Shaping a minibinder against a bacterial cytidyltransferase-like domain-containing protein

Our target is a bacterial cytidyltransferase-like domain-containing protein, with this sequence: MEFSGLSPKNVLMEKWGSAHGRFQPLHNEHLEYLLEAKKRCHYLWIGITQFNIKNLSESPEDRHRELPFNNPFSYFERVEMITNALVNENIPLSDFGLFPFPIETPRLLHDFLPTSIPIFTTICEEWNRHKISMLTSMGYKVVVLWERLEKSIEGKNIRLSIAHGNNDWENTVPTTTKYLVEKYNIQARLQNLNGPNVMDNKF

We start from this 71-residue minibinder: MPYKVVIVEYDPEKEDYDNIRDKALAKGRKWLREEGLDHLKPVKVAQLYPPEPVNGKMRQTVRIYFKKKKS

Co-folded model of the target and the binder:
Amino acid sequence: MEFSGLSPKNVLMEKWGSAHGRFQPLHNEHLEYLLEAKKRCHYLWIGITQFNIKNLSESPEDRHRELPFNNPFSYFERVEMITNALVNENIPLSDFGLFPFPIETPRLLHDFLPTSIPIFTTICEEWNRHKISMLTSMGYKVVVLWERLEKSIEGKNIRLSIAHGNNDWENTVPTTTKYLVEKYNIQARLQNLNGPNVMDNKF
Amino acid sequence: MPYKVVIVEYDPEKEDYDNIRDKALAKGRKWLREEGLDHLKPVKVAQLYPPEPVNGKMRQTVRIYFKKKKS
């Protein structure tokens, strides 16, 4: 039996692997996840979920994820955000690709990702467990890179902090994310979206 | 961070992720007791490989990370 503080041995290196997320915005735990997933494969396919933010549909697992206030970045802005973060971590452009991943419409998934490509994921909330069950039932090989048994960074708190104009969020995201929040004036976008806690909610 | 690797087998038609994780955690906690490491607690769980079929069941190899309990 092994008791060690060292990295594991025998981690399988896949030709292709996949990761996915909403990335609204990309934060430090997301980046940790993508970097760990990249260690497990030569080429990482990164699926962006809820990519059509103007025609969001209700998801049975998490109805609040589809609200416009919860999706301030467009698909391409998230492509830019993830690309900038990975390049800043010295992952070459030849080692990853981004694609839409319609996890909210599961019947479409086989058109976007073949079951021969393993899915790397993490667990930090209950919806992740339902996602794993659904993906497994569809024939995907799911690898849980970690489940943290304690709380983690939440994108909701980042979006609320940006909207309210405080700077607490800045230490929870990569500097490349911070740059894009400023470049696209995400504070103003969030304040103009109809969210429950951004403005006085009097309307 | 100290860790322990365990292997769990499961029936994929009857058991979900939570069942598999709980089997792994039970093995990890048993190992902590047997080794006299009761000052440690599990804080993170990681699957090392895609699931493998074994004689009509599935197998997962799971790493459990520990940290010292707060006193």

Every structure and every change in binding here comes from a computer prediction, not from a measurement.

We begin with G28A, in the binder's first helix, where the glycine has no lasting contact with the target. The candidate comes out far ahead in the prediction and becomes our reference. Alanine makes no lasting contact either, but the binder repositions: its K44 gains a salt bridge to target E32, and its Q47 trades contacts with target V144 for a backbone hydrogen bond to L145. Alanine favors helices more than glycine does, so the benefit may be indirect.

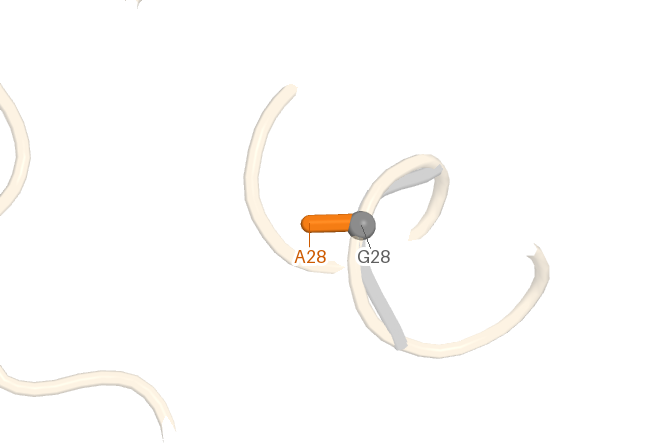
G28A, with no target residue near enough to draw; in these close-ups, old side chains are gray, new ones orange and target residues blue. Each close-up shows one of several predicted models, with close polar atoms joined by dashes; a bond that most other predictions lack is treated as absent in the text.

Next we combine V43R, K44L and V45L, in the binder's second strand, with K67V in its fourth. The valines form backbone hydrogen bonds with target L149 and E147, while K44 and K67 pair with target E32 and E150. Predicted affinity falls sharply. The backbone bonds survive in a shifted pose and R43 pairs with E150, but both lysine salt bridges vanish. That loss may matter, though we cannot blame any one edit.

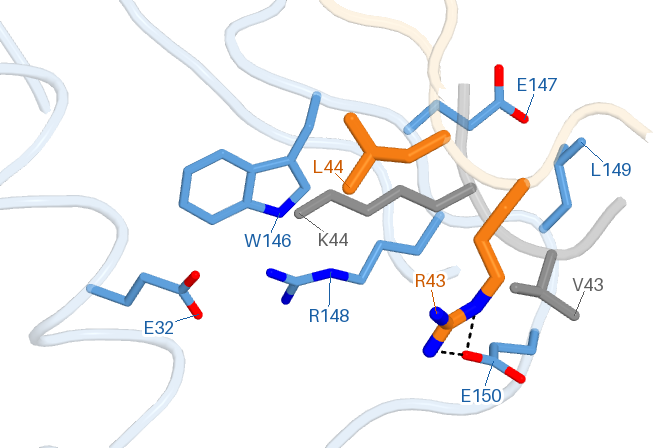
K44L and V43R beside target E32 and W146 through E150.

Now take L25Y, at a leucine of the first helix that grazes target L149. This is predicted to be very damaging, and the model cannot place the binder reliably. Perhaps the larger, more polar tyrosine does not fit the space.

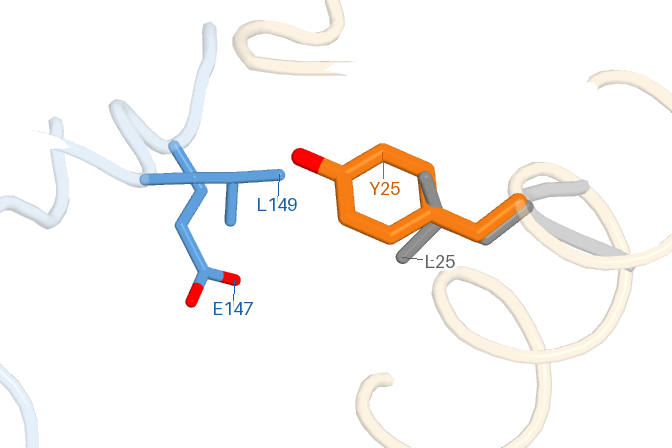
L25Y near target E147 and L149.

In the same helix we try R21K. The arginine forms a salt bridge with target E147, despite lying near the positive target R129. The candidate comes out far behind in the prediction, with no dependable binding arrangement. Lysine keeps the charge, so what counts is probably arginine's reach or its broad, hydrogen-bonding tip.

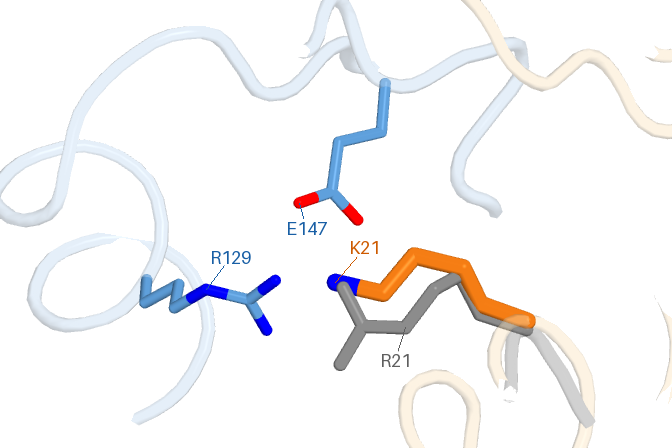
R21K with target R129 and E147.

Our next candidate carries Y17K, D18S, V43A and Y49H. In the helix, Y17 rests against target I123 and V144 and hydrogen-bonds to E147, while D18 pairs with target R129. V43 lies along target L149 and E150, and the loop residue Y49 brushes target R40. The modelled interface deteriorates badly, leaving no trustworthy placement. Losing the aromatic ring at 17 is one plausible cause among several.

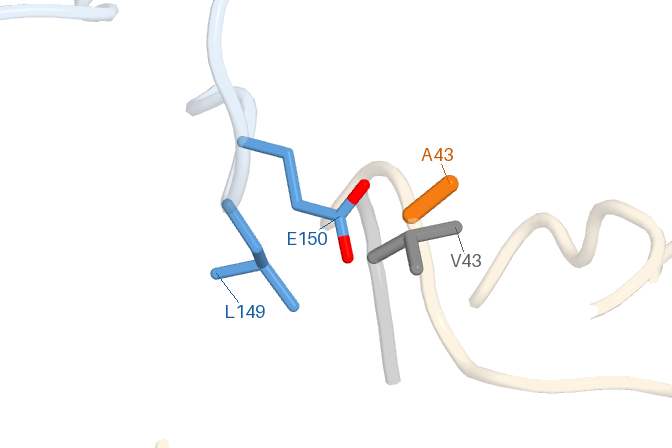
V43A beside target L149 and E150.

What about A46K? This alanine in the second strand only skims target L145 and W146. The edit is predicted to be very harmful. The lysine does pair with target E36 and lean on W146, but the binder moves as well. These attractive-looking contacts do not explain the result.

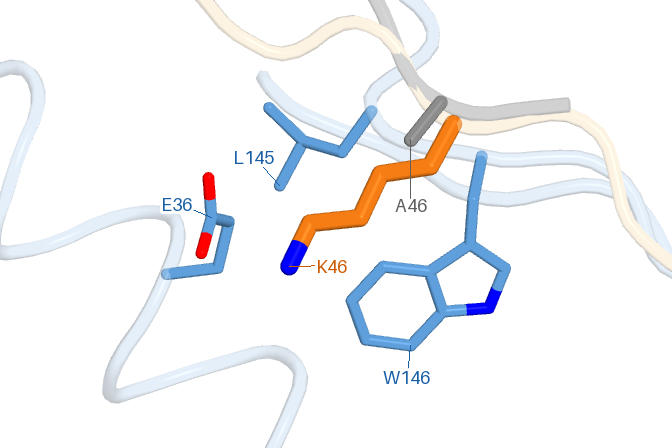
A46K with target E36, L145 and W146.

Along the same strand comes K44M. The lysine lies against target W146 and R148 and bridges to E32. Predicted affinity falls. Methionine keeps the contact with W146 and R148 and removes a positive charge near that arginine, but the salt bridge goes and the pose changes. In this reference, pairing with E32 seems worth the nearby repulsion.

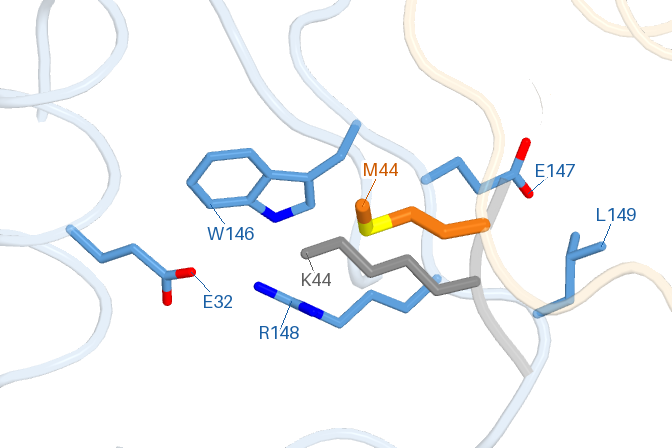
K44M among target E32, W146 and R148.

We return to the helix for Y17W, replacing the tyrosine that touches target I123 and V144 and hydrogen-bonds to E147. The modelled interface improves, and this becomes the reference. Tryptophan gives up I123 but keeps V144 and the bond to E147, while binder Q47 regains a hydrogen bond to the V144 backbone. The broader ring probably suits this partly nonpolar patch while still offering a donor to the glutamate.

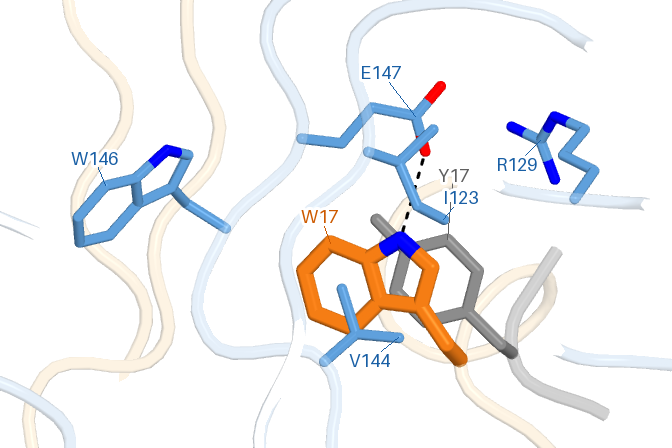
Y17W with target I123, R129, V144, W146 and E147.

Now consider P51V, at a loop proline that just reaches target L12. The candidate comes out far behind in the prediction. Valine holds no lasting contact, although binder Y49 now meets target V11. So small a contact change hardly accounts for the drop; proline's rigidity may be shaping the loop.

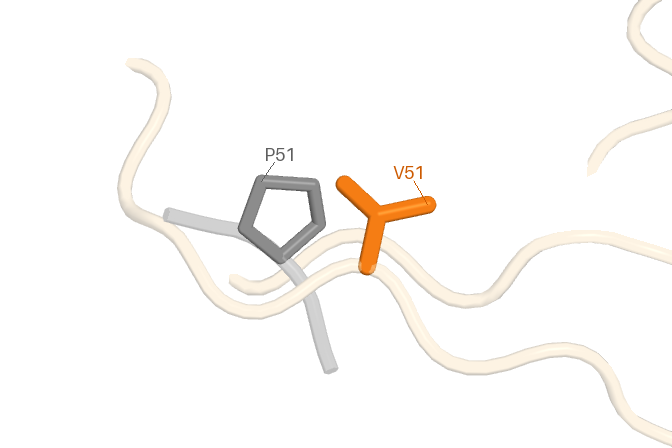
P51V, with no target residue near enough to draw.

With W17 in place, we revisit R21K, again replacing the arginine paired with target E147. Predicted affinity falls steeply. The binder shifts, and the lysine finds no stable partner. This supports the idea that positive charge alone is insufficient here.

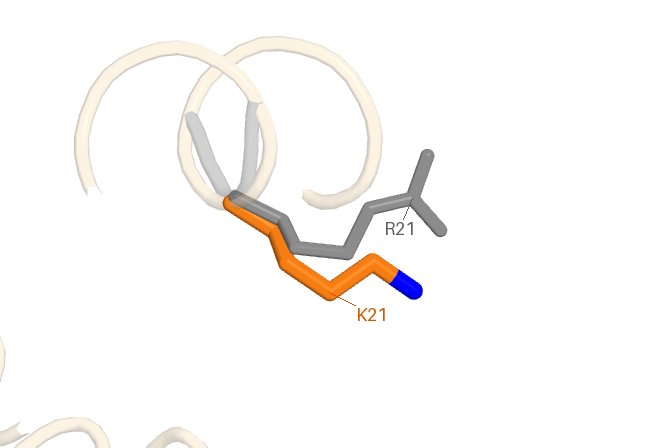
R21K, with no target residue within drawing range.

Next come D18F, A46K, Q47A and Y49G together. D18 pairs with target R129 but sits near the like-charged E147, and A46 skims target L145 and W146. Q47 hydrogen-bonds to target R40, V144 and L145, while Y49 brushes R40. The combination is predicted to be advantageous, and all four edits enter the reference.

F18 now lies against target I123 and R129, removing a negative charge near E147. K46 bridges to both E32 and E36 on the target. A47 loses the bond to V144 but keeps its backbone bonds to R40 and L145, and the G49 backbone also bonds to R40. Remember that A46K alone was predicted to be very harmful in an earlier reference. Its surroundings apparently matter, but we cannot credit any single edit.

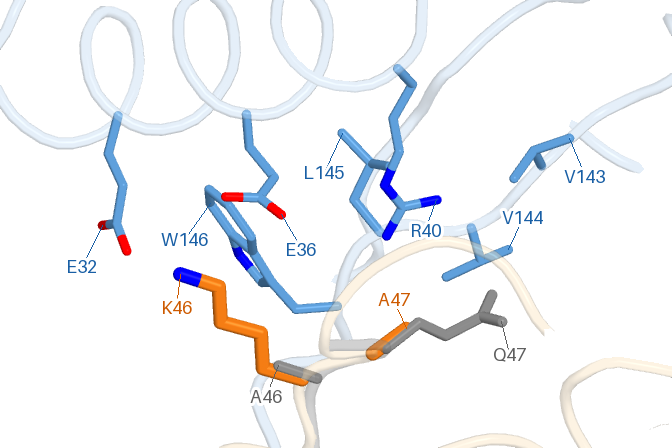
Q47A and A46K with target E32, E36, R40 and V143 through W146.

From here we try R21Y, K44E, A47E and P51G. R21 and K44 pair with target E147 and E32, A47 bonds to target R40 and L145, and P51 grazes target L12. The modelled interface deteriorates severely, and no reliable arrangement emerges. Removing both positive partners and adding acids near the target's glutamates could be responsible, as could a looser loop.

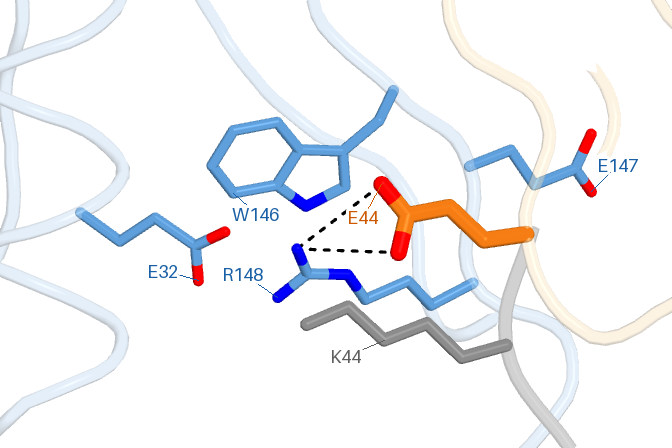
K44E with target E32, W146, E147 and R148.

Another candidate combines W17L, R21H, K46L and A47Q. W17 and R21 both engage target E147, K46 bridges to target E32 and E36, and A47 bonds to target R40 and L145. It comes out far behind in the prediction. In a shifted pose, L17 touches target I132 and V144, H21 hydrogen-bonds to E147, Q47 bonds to V144 again, and L46 retains only W146. The lost salt bridges are a likely cost, though the edits cannot be separated.

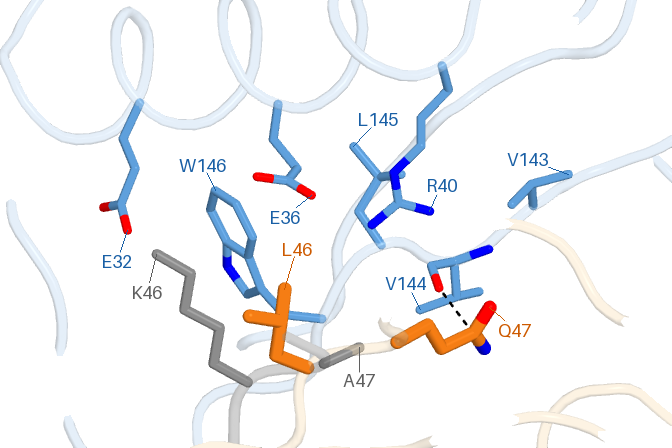
A47Q and K46L near target E32, E36, R40 and V143 through W146.

Now we add bulk with F18W, P42L, V43W and A47Y. F18 touches target I123 and R129, P42 grazes target L149, V43 lies along L149 and E150, and A47 bonds to target R40 and L145. The set is predicted to be very damaging. W18 and L42 keep the old contacts, W43 adds target R148, and Y47 adds target V144 and W146. However, binder W17 loses E147 and binder L25 loses L149, so the bulk may be displacing useful contacts.

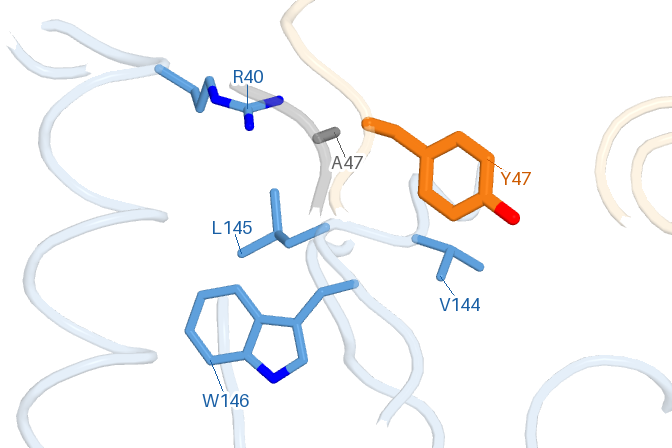
A47Y with target R40, V144, L145 and W146.

Take F18Y by itself, at the ring resting on target I123 and R129. It is predicted to be harmless, with no clear gain, so we keep the reference. Tyrosine touches the same residues, suggesting that its hydroxyl adds little.

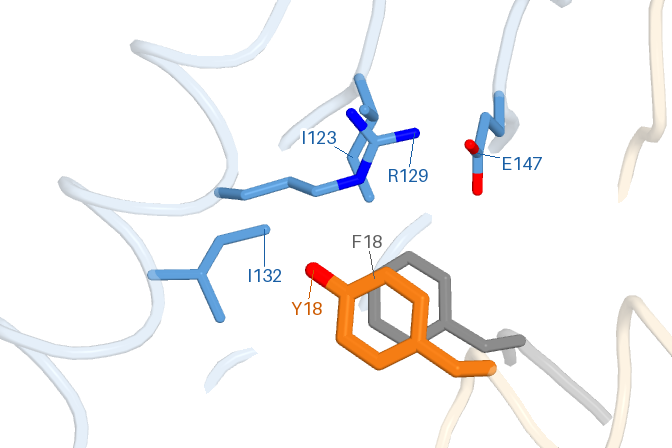
F18Y with target I123, R129, I132 and E147.

Then there is K44L alone, replacing the lysine that pairs with target E32 and lies against W146 and R148. Predicted affinity holds about level, and the reference stays. Leucine keeps W146 and R148 but loses the salt bridge. Why is that tolerated when methionine came out behind? Possibly binder K46 now satisfies E32, although the replacement differs too.

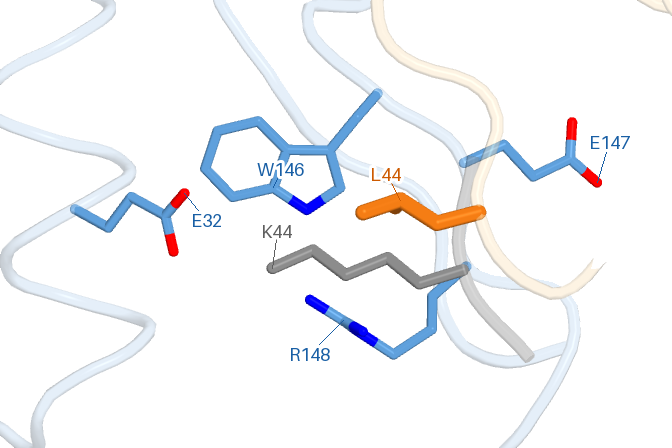
K44L with target E32, W146, E147 and R148.

Next door we try V45I, where valine forms a backbone hydrogen bond with target E147. The edit is predicted to be tolerated, without an advantage, and we retain valine. Isoleucine preserves the bond and reaches target L149, as binder P42 now does too. Both side chains suit a strand, and the backbone probably matters most.

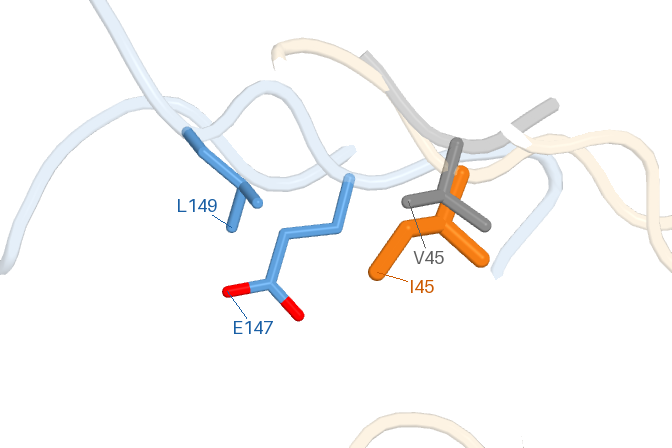
V45I beside target E147 and L149.

We also combine L25K, K44R, K46A and A47E. L25 rests on target L149, K44 pairs with target E32, K46 with E32 and E36, and A47 bonds to target R40 and L145. Predicted affinity falls heavily, and the binder's position becomes uncertain. Plausible causes include a charge at a nonpolar contact and a more negative strand facing an acidic patch.

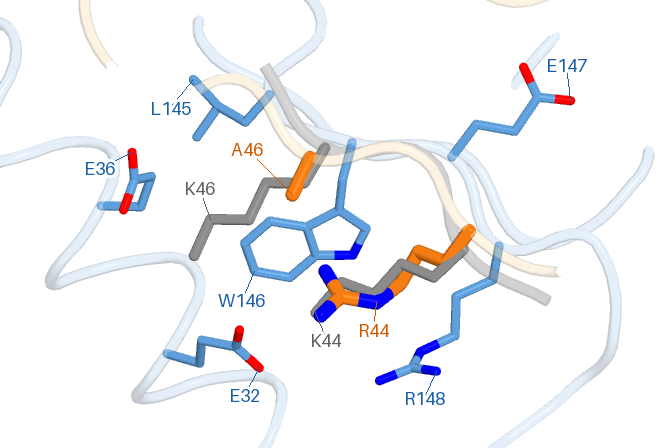
K44R and K46A near target E32, E36 and L145 through R148.

The best design therefore carries G28A, Y17W, D18F, A46K, Q47A and Y49G. It comes out far ahead of the start in the prediction, with a confidently modelled interface.

Here is its sequence: MPYKVVIVEYDPEKEDWFNIRDKALAKARKWLREEGLDHLKPVKVKALGPPEPVNGKMRQTVRIYFKKKKS

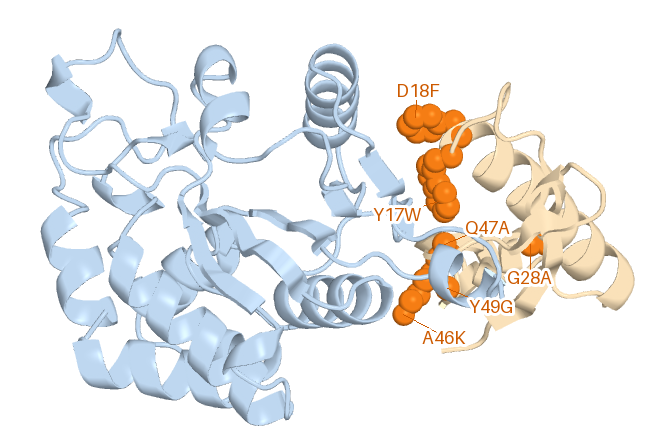
The final complex, with the target pale blue, the binder pale orange and side chains that differ from the start as orange spheres.

So what does this target want? The predictions favor a binder strand whose backbone at 43, 45 and 47 pairs with target L149, E147 and L145, with 47 and 49 also bonding to target R40. The best design keeps these side chains small. Its lysines at 41 and 67 meet target E150, and those at 44 and 46 meet the acidic patch of target E32 and E36. With K46 present, leucine also serves at 44.

On the binder's helix, the predictions favor tryptophan at 17 and arginine at 21, both engaging target E147. Phenylalanine or tyrosine at 18 covers target I123 and R129, and leucine at 25 meets target L149. Alanine at 28 and the loop proline at 51 seem to help indirectly.

They argue against lysine at 21, tyrosine at 25 and valine at 51. Less certainly, because those edits came in groups, they discourage acids or large aromatics along the strand. And they suggest judging each new salt bridge in its surroundings, since an added contact can accompany a weaker predicted interface.